A nanobody against the bacterial DUF6916 domain, worked through one change at a time

The target here is a DUF6916 domain-containing protein from bacteria, and the chain shown may be only one domain of the full protein. The binder is a nanobody, a single antibody domain that makes contact mostly through its loops. Both chains are numbered straight through from the first residue shown, so the nanobody numbers won't match the usual antibody schemes.

Target sequence: MLDTVKRKDFAKHLKETFHVQADLPEPLAFKLIEVNKLGSKKKKGEKGRRPFSVIFRGPADRILPQRIYQVSHKKMGTFDLFLVPVGQDAHGIQYEALFT

Starting design: QVQLVESGGGLVQAGDSLRLSCAASGRNFSDYIYGWFRQALGKEREFVAVIDLIVDRTYYTDSVKGRFTISRDNAKNTVYLQMNSLKPEDTAVYYCARDRGGFTANPVSEKEYAYWGQGTQVTVSS

This is the structural model for those sequences.
Amino acid sequence: MLDTVKRKDFAKHLKETFHVQADLPEPLAFKLIEVNKLGSKKKKGEKGRRPFSVIFRGPADRILPQRIYQVSHKKMGTFDLFLVPVGQDAHGIQYEALFT
Amino acid sequence: QVQLVESGGGLVQAGDSLRLSCAASGRNFSDYIYGWFRQALGKEREFVAVIDLIVDRTYYTDSVKGRFTISRDNAKNTVYLQMNSLKPEDTAVYYCARDRGGFTANPVSEKEYAYWGQGTQVTVSS
């Protein structure tokens, strides 16, 4: 699944809710707030997909530790994603997932 | 087709430093993701530090943040792990690994790594 996913697949779900299983009775609601191109424009050793990252916003009352989490979305299904807390603001905690 | 050779392990006392090296053979050294993993006796192998040379990102397991630093020397095709303020719980066999060369979203998962060194023992006495 994630081996073939592209930045565009995430980009069409901007502002949509993803559910993150964090060893709690209910999954946490994360909002996809950014989809970013990464890396140089030159590709090396690999053809096809350019590196990209996505930023989720999670609840403000809890900072999840960096970890691989089971993440689900109504259209994209269920997959494992390494999420790293990278910031916070009044709306919540930002988490980065890197596709590289 | 790639060979990874670790060196620099040994027996040290708590508080000491060690620098591990991982010499990688093959071409296109900087097109890959490299990781250090460790396995303590009786435990599953765990990620320690990852360096993604493609996008210049590093990740560390929480127990080593601030103490360990992953780095590289492109001219020598070598990845390093500088381990400072060593603790007895850092005792393990340390493995260098390189990813399979495809895209991944889980660079800290050992399942993404196709090539592994033989390991180097680090023992930290109290």
């Amino acid at each position: 699944m994630l081996d073939t996913v592209k930045r565009k697949d995430f980009a069409k779900h901007l502002k949509e809710t993803f559910h993150v299983q964090a060893d709690l009775p209910e999954p946490l609601a994360f909002k996809l707030i950014e989809v970013n191109k990464l890396g140089s424009k030159k590709k090396k050793g690999e053809k096809g997909r350019r590196p990209f990252s996505v930023i989720f916003r999670g609840p403000a009352d809890r900072i999840l530790p960096q970890r691989i989490y089971q993440v689900s979305h109504k259209k994209m299904g269920t997959f494992d994603l390494f999420l790293v807390p990278v910031g916070q603001d009044a709306h919540g905690i930002q988490y980065e997932a890197l596709f590289t | 087709q790639v060979q990874l050779v670790e060196s620099g392990g040994g027996l040290v006392q708590a508080g000491d430093s060690l620098r591990l090296s991982c010499a990688a053979s093959g071409r296109n050294f900087s097109d890959y993701i490299y990781g250090w993993f460790r396995q303590a006796l009786g435990k599953e192998r765990e990620f320690v530090a990852v360096i993604d040379l493609i996008v210049d990102r590093t990740y560390y397991t929480d127990s080593v943040k601030g103490r360990f630093t992953i780095s590289r020397d492109n001219a020598k095709n070598t990845v390093y792990l500088q381990m400072n303020s060593l603790k007895p719980e850092d005792t393990a066999v340390y493995y260098c690994a390189r990813d399979r060369g495809g895209f991944t979203a889980n660079p800290v998962s050992e399942k993404e790594y196709a090539y592994w060194g033989q390991g180097t023992q680090v023992t930290v006495s109290s």

All the structures below are models, and every shift in binding was computed, not measured at the bench. Whether any of these designs really binds is unknown.

In its modelled pose, the starting design sat against a largely greasy face of the target, built from strand residues such as Ile68, Phe82, Val84, Leu98 and Phe99, with the chain end at Thr100 alongside. The second binding loop covered one side. There the binder's Asp52 hydrogen-bonded to the target's Thr100, Val55 nestled against Pro51 and Leu98, Arg57 formed a salt bridge with Glu96, and Tyr59 lay on Phe82, Val84 and Leu98. Next to that loop, the backbone of Tyr60 hydrogen-bonded to Gln66. The third loop covered the rest, with Phe103 through Val108 reaching across Arg49, Thr100, Phe99, Ile68, Asp80 and Phe82.

The first change was glutamate in place of Asp52 in the second loop. Asp52 both hydrogen-bonded to the target's Thr100 and rested against it. Predicted binding was greatly reduced, so the starting design remained the current lead. The model no longer gave a pose that could be trusted, so there are no new contacts to read. Glutamate keeps the negative charge but is one carbon longer, and that extra length probably doesn't suit this close contact.

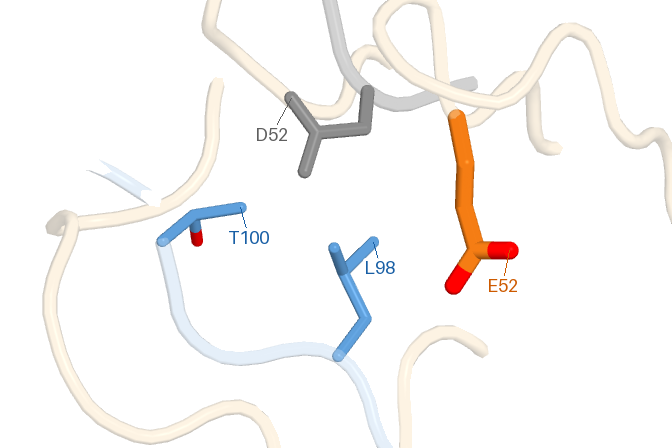
Close-up of glutamate in place of Asp52, with the old side chain gray, the new one orange, and the target's Leu98 and Thr100 blue. Each close-up shows one of several predicted models, with close polar atoms joined by dashes; some don't hold up in repeat predictions, and the text doesn't count them.

Next came asparagine in place of Asp31, in the first loop. Asp31 had no lasting contact with the target. Predicted binding was essentially unchanged, and the current lead was kept as it was. The new Asn31 only grazed the target's Lys43, while the binder's Val55 picked up a contact with Thr100. Removing a negative charge near a lysine could have cost something, but this residue was probably too loosely engaged for it to matter.

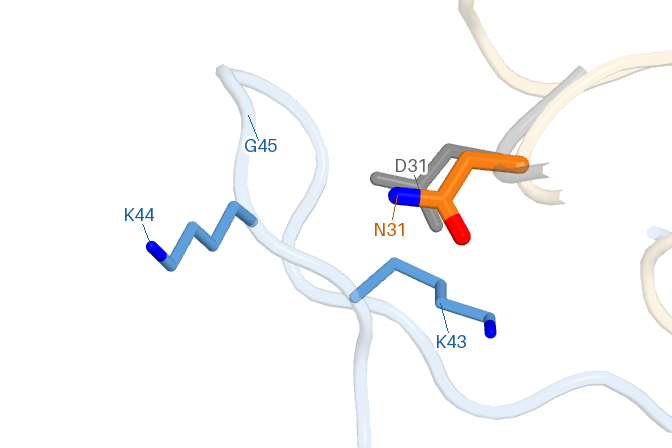
Close-up of asparagine in place of Asp31, with the target's Lys43, Lys44 and Gly45.

The third design had tyrosine in place of Phe103, at the start of the third loop's contact stretch. Phe103 lay against the target's Arg49 and Thr100. This one is expected to be a weaker binder, and it was not carried forward. Tyr103 actually touched more of the target, reaching Asp3 and Gly48 as well as Arg49 and Thr100, and its side chain hydrogen-bonded to the backbone of Arg49. Val55 also gained Thr100. The contacts don't explain the loss; a hidden cost of placing the polar hydroxyl is one possibility.

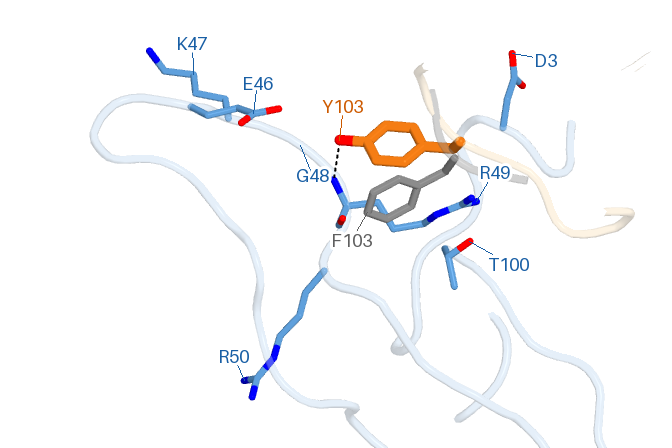
Close-up of tyrosine in place of Phe103, with the target's Asp3, Glu46, Lys47, Gly48, Arg49, Arg50 and Thr100.

Leucine in place of Val108 moved the work to the far end of the third loop, where Val108 sat against the target's Ile68 and Phe82. Computed binding went down, and the current lead stood. Leu108 kept Phe82 but traded Ile68 for Gln66, and the whole pose shifted. Asp52 lost both its hydrogen bond and its contact with Thr100, and Phe103 swapped Arg49 for Leu2, while Val55 gained Leu38 and Thr100. Leucine is just as greasy as valine, so its different size and shape are the likelier problem.

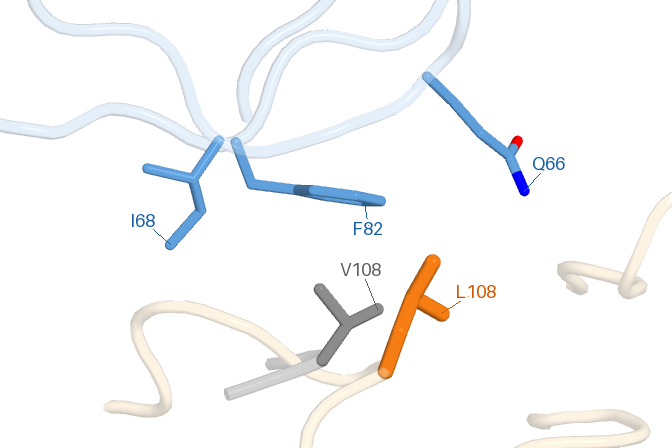
Close-up of leucine in place of Val108, with the target's Gln66, Ile68 and Phe82.

Phenylalanine in place of Asn106 was tried in the middle of the same loop. Asn106 rested on the target's Ile68, and its side chain hydrogen-bonded to the backbone of Asp80 and Phe82. The change is predicted to be very harmful, so the lead did not move. No dependable pose came out of the model. Phenylalanine has no polar group in its side chain to replace those hydrogen bonds, which is probably a large part of the cost.

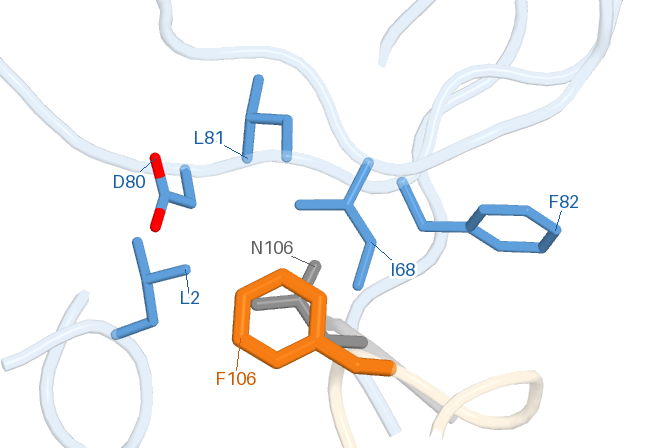
Close-up of phenylalanine in place of Asn106, with the target's Leu2, Ile68, Asp80, Leu81 and Phe82.

Then position 108 was revisited, with isoleucine in place of Val108. As before, the valine touched the target's Ile68 and Phe82. Predicted binding was improved, and this design became the current lead, so Ile108 was carried into everything that follows. Ile108 touched the same two residues. It adds one carbon to valine while keeping the branch next to the backbone, which leucine lacks, so a slightly fuller greasy contact is a reasonable guess.

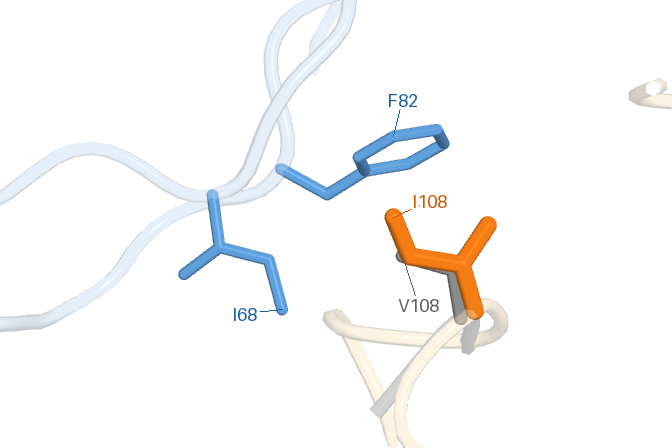
Close-up of isoleucine in place of Val108, with the target's Ile68 and Phe82.

On top of Ile108, the next design put isoleucine in place of Thr104. Thr104 was joined to the target's Thr100 by a hydrogen bond between the two backbones. Predicted affinity was higher, and the current lead now carried Ile104 and Ile108. The backbone hydrogen bond stayed in place, and the binder's neighboring Ile54 came into contact with Thr100. Since that bond doesn't depend on the side chain, the gain may come from swapping a polar side chain for a greasier one.

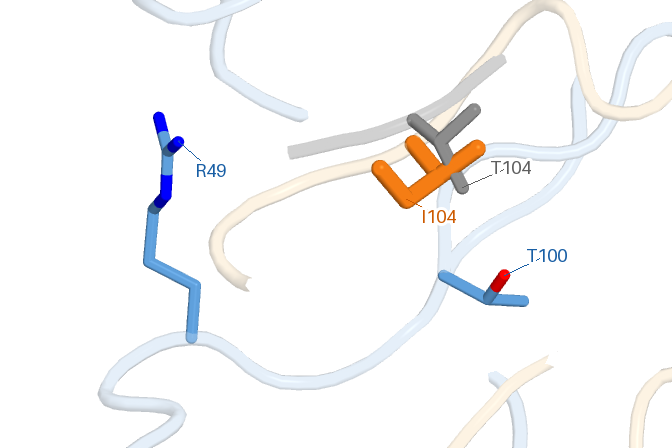
Close-up of isoleucine in place of Thr104, with the target's Arg49 and Thr100.

Glycine in place of Phe103 was a drastic cut. In the current lead, Phe103 lay against the target's Arg49, Phe52, Phe99 and Thr100. The design is predicted to be a stronger binder, and Gly103 joined the lead. What remained at 103 was a light brush with Asp3, Arg49 and Thr100. The backbone of Ile104 gained a hydrogen bond to Arg49, while Ile54 lost its contact with Thr100. That new hydrogen bond may help, but the contacts alone don't account for a gain after losing so much surface.

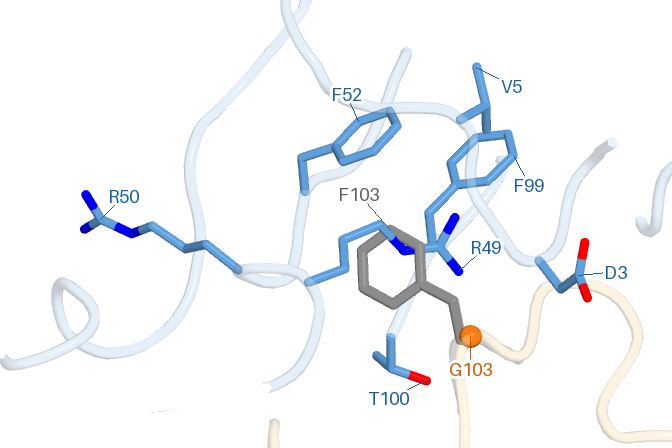
Close-up of glycine in place of Phe103, with the target's Asp3, Val5, Arg49, Arg50, Phe52, Phe99 and Thr100.

Back in the second loop, asparagine in place of Val55 was tested. Val55 sat against the target's Pro51, Leu98 and Thr100. Computed binding went down sharply, and the current lead was unchanged. The model offered no reliable placement for the complex. Asparagine is close to valine in size but polar, so it likely pays a price for being put against proline and leucine.

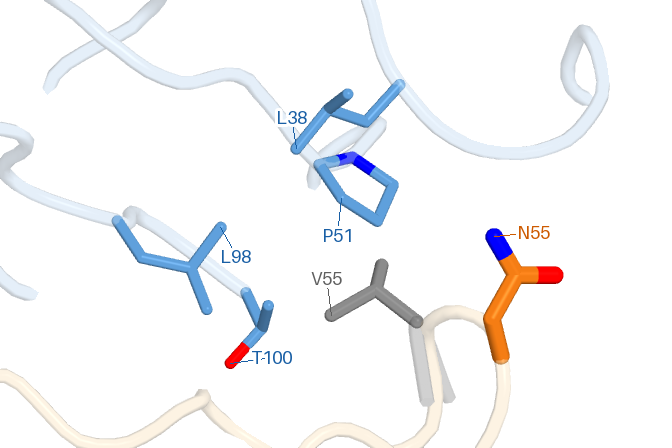
Close-up of asparagine in place of Val55, with the variant laid onto the earlier design's pose and the target's Leu38, Pro51, Leu98 and Thr100.

Phenylalanine in place of Val55 asked a different question of the same spot, with the same three target residues, Pro51, Leu98 and Thr100, at stake. Predicted affinity was much lower, and the change was dropped. Again the pose could not be relied on. Phenylalanine is greasy, so polarity can't be the trouble here; its bulk is the more likely reason.

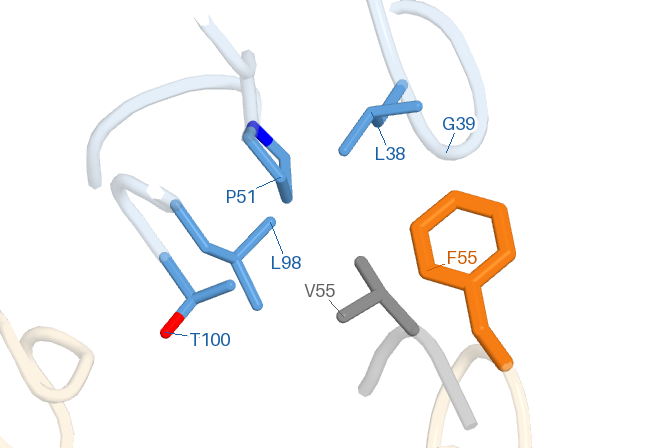
Close-up of phenylalanine in place of Val55, with the variant laid onto the earlier design's pose and the target's Leu38, Gly39, Pro51, Leu98 and Thr100.

Aspartate in place of Ile108 put a charge where the lead had a greasy side chain against the target's Ile68 and Phe82. It is expected to be a far weaker binder, and Ile108 stayed. The modelled complex lost its definite position. A negative charge facing an isoleucine and a phenylalanine has little to offset the cost of leaving water, which is the probable reason.

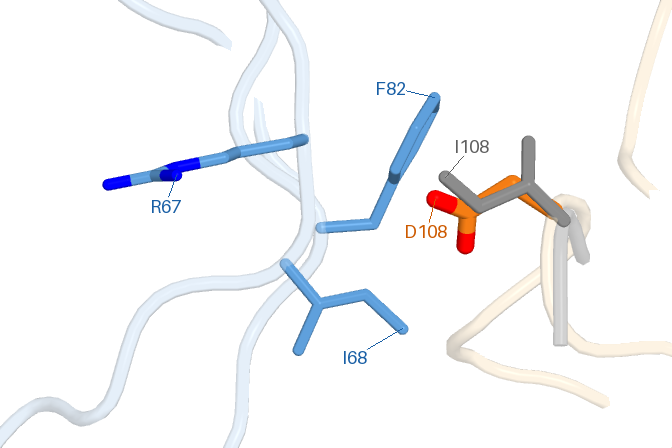
Close-up of aspartate in place of Ile108, with the target's Arg67, Ile68 and Phe82.

One residue earlier, lysine in place of Pro107 was tried. Pro107 lay against the target's Phe82. The change is predicted to be severely harmful, and the lead kept its proline. No convincing pose was found. Lysine swaps a compact, rigid, nonpolar residue for a long, flexible, charged one, and either difference could be to blame.

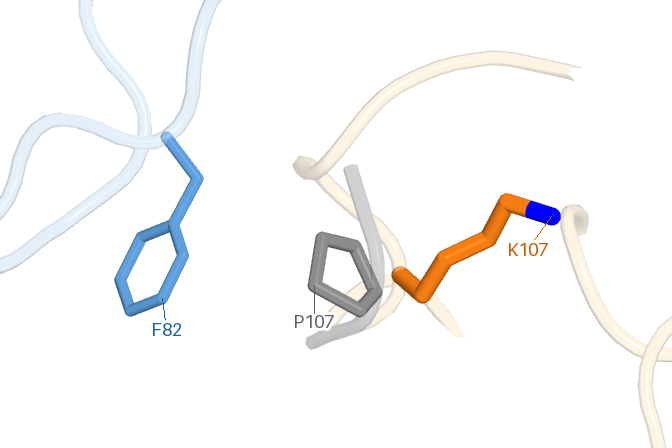
Close-up of lysine in place of Pro107, with the target's Phe82.

Tyrosine in place of Ala105 was a big increase in size. Ala105 touched the target's Leu2 and Phe99. Predicted binding was about level with the lead, which was left as it was. Tyr105 kept both of those contacts and added Asp3. The position seems to have room for a large aromatic side chain, though the extra contact brought no predicted benefit.

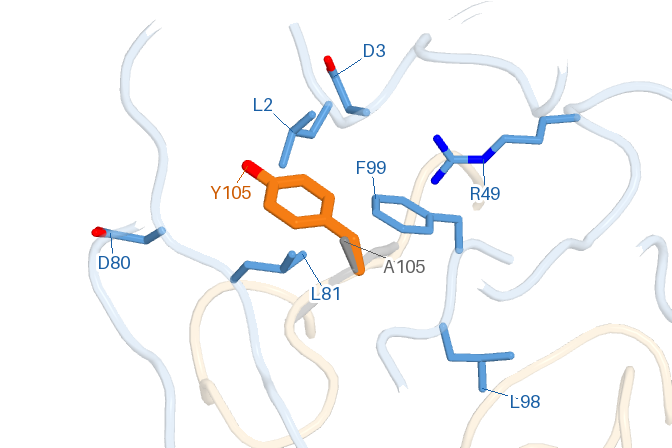
Close-up of tyrosine in place of Ala105, with the target's Leu2, Asp3, Arg49, Asp80, Leu81, Leu98 and Phe99.

Serine in place of Gly103 added back a small polar side chain where the glycine only skimmed the target's Asp3, Arg49 and Thr100. Predicted binding was reduced, and Gly103 was retained. Ser103 touched Asp3 and Arg49, and its side chain hydrogen-bonded to the backbone of Asp3. The backbone of Ile104 also gained a hydrogen bond to Thr100. But Asp52 lost its own hydrogen bond to Thr100, and that loss may have outweighed the gains.

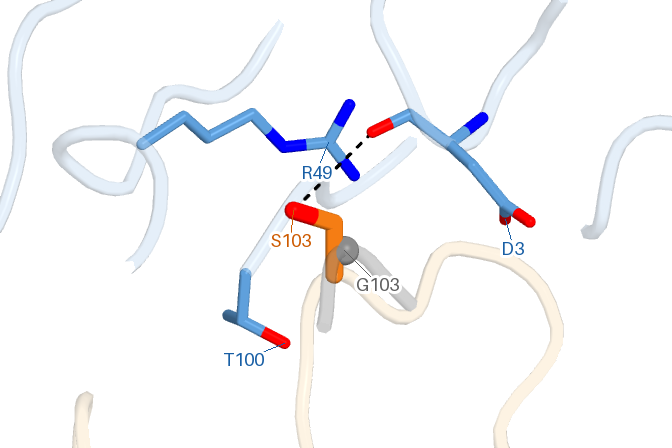
Close-up of serine in place of Gly103, with the target's Asp3, Arg49 and Thr100.

Glutamine in place of Val55 was another polar choice for the spot facing the target's Pro51, Leu98 and Thr100. Computed binding fell a long way, and Val55 remained. As with the asparagine and phenylalanine versions, the model did not commit to a pose. Glutamine is both polar and longer than valine, so it probably suffers on both counts.

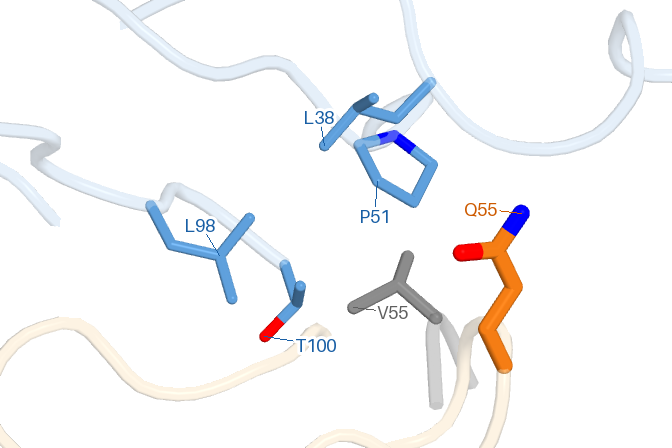
Close-up of glutamine in place of Val55, with the variant laid onto the earlier design's pose and the target's Leu38, Pro51, Leu98 and Thr100.

Phenylalanine in place of Ser109 tested the edge of the third loop, where Ser109 made only fleeting contact with the target's Ile68. This design is predicted to be a much weaker binder, and it was set aside. Phe109 did settle against Ile68, and the backbone of Ile104 gained a hydrogen bond to Thr100. Nothing in those contacts explains the drop; the added bulk may carry a cost that they don't show.

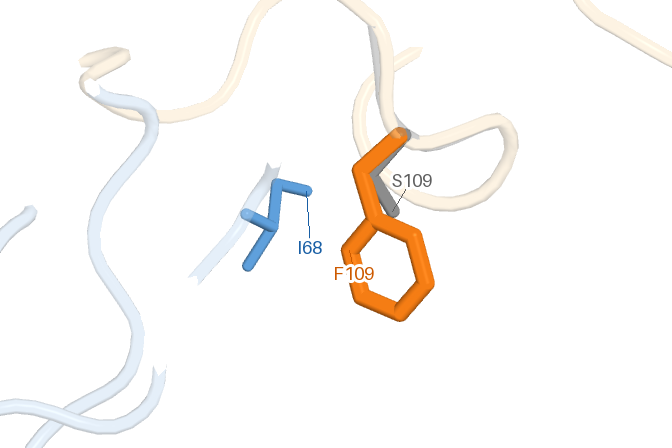
Close-up of phenylalanine in place of Ser109, with the target's Ile68.

Phenylalanine in place of Ile33 brought a larger side chain to the first loop. Ile33 had just a faint contact with the target's Thr100. Predicted affinity dropped heavily, and the lead held on to Ile33. Phe33 made a fuller contact with Thr100, so once more the listed contacts don't account for the result. Both side chains are greasy, which makes size the likelier issue.

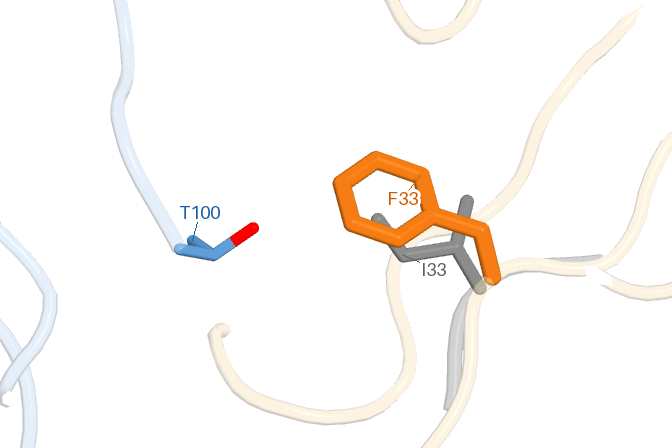
Close-up of phenylalanine in place of Ile33, with the target's Thr100.

Proline in place of Ile104 went to a residue whose backbone hydrogen-bonded to both Arg49 and Thr100 of the target. The change is predicted to be strongly harmful, and Ile104 stayed in the lead. Both hydrogen bonds disappeared, leaving a slight touch on Thr100. Proline has no backbone N-H to give and restricts the chain's shape, which likely explains much of the loss.

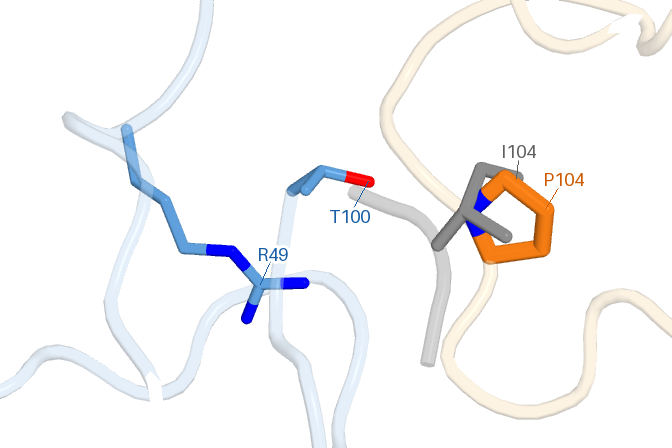
Close-up of proline in place of Ile104, with the target's Arg49 and Thr100.

Isoleucine in place of Gly103 put a greasy side chain where the glycine had only light contact with the target's Asp3, Arg49 and Thr100. Predicted binding was roughly the same, so the glycine version stayed as the lead. Ile103 touched Asp3, Thr4, Arg49 and Phe99. Elsewhere, Tyr32 gained a hydrogen bond to Glu46, and Ile54 gained contacts with Lys47 and Thr100. Against that, Val55 lost Leu98, Ile104 lost its backbone hydrogen bond to Arg49, and Ala105 lost Leu2. The gains and losses appear to have roughly cancelled.

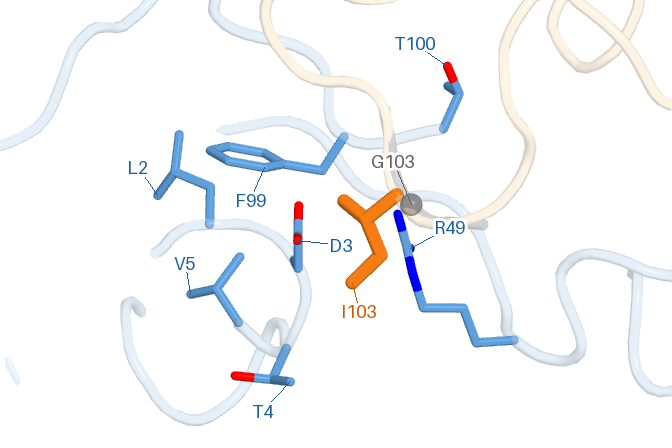
Close-up of isoleucine in place of Gly103, with the target's Leu2, Asp3, Thr4, Val5, Arg49, Phe99 and Thr100.

The best design overall was therefore the one with Gly103, Ile104 and Ile108. It is predicted to be a far stronger binder than the starting design, and its modelled interface is a confident one.

Final design: QVQLVESGGGLVQAGDSLRLSCAASGRNFSDYIYGWFRQALGKEREFVAVIDLIVDRTYYTDSVKGRFTISRDNAKNTVYLQMNSLKPEDTAVYYCARDRGGGIANPISEKEYAYWGQGTQVTVSS

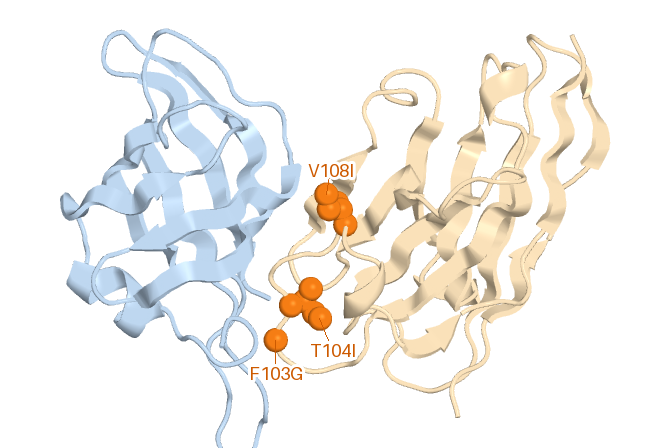
The whole final complex, with the target pale blue, the binder pale orange, and the side chains that differ from the start as orange spheres.

So what does this target want from a binder? The predictions favor a snug, mostly greasy surface, pinned by a few well-placed polar contacts. At 108, facing Ile68 and Phe82, they favor a branched greasy side chain: isoleucine over valine, with leucine weaker and aspartate very poor. At 55, against Pro51, Leu98 and Thr100, they favor valine; two polar residues and a bulky aromatic all did badly.

For the polar contacts, the predictions favor keeping Asp52 for Thr100 and Asn106 for the backbone of Asp80 and Phe82, though each was tested with only one replacement. At 104, they favor isoleucine over threonine and advise against proline, since the backbone there bonds to the target. Pro107 on Phe82 also looks worth keeping, at least over lysine. Arg57, with its salt bridge to Glu96, along with Tyr59 and Tyr60, was never varied, so its importance is inferred from contacts alone.

Position 103 is less clear. Glycine was predicted to beat phenylalanine and serine, isoleucine matched it, and tyrosine fell below phenylalanine in the starting design, so neither size nor greasiness gives a simple rule. Positions 31 and 105 tolerated the one change each received. Phenylalanine at 33 or 109 is best avoided, even though it added contact in both places: on this target, more contact did not reliably mean stronger predicted binding.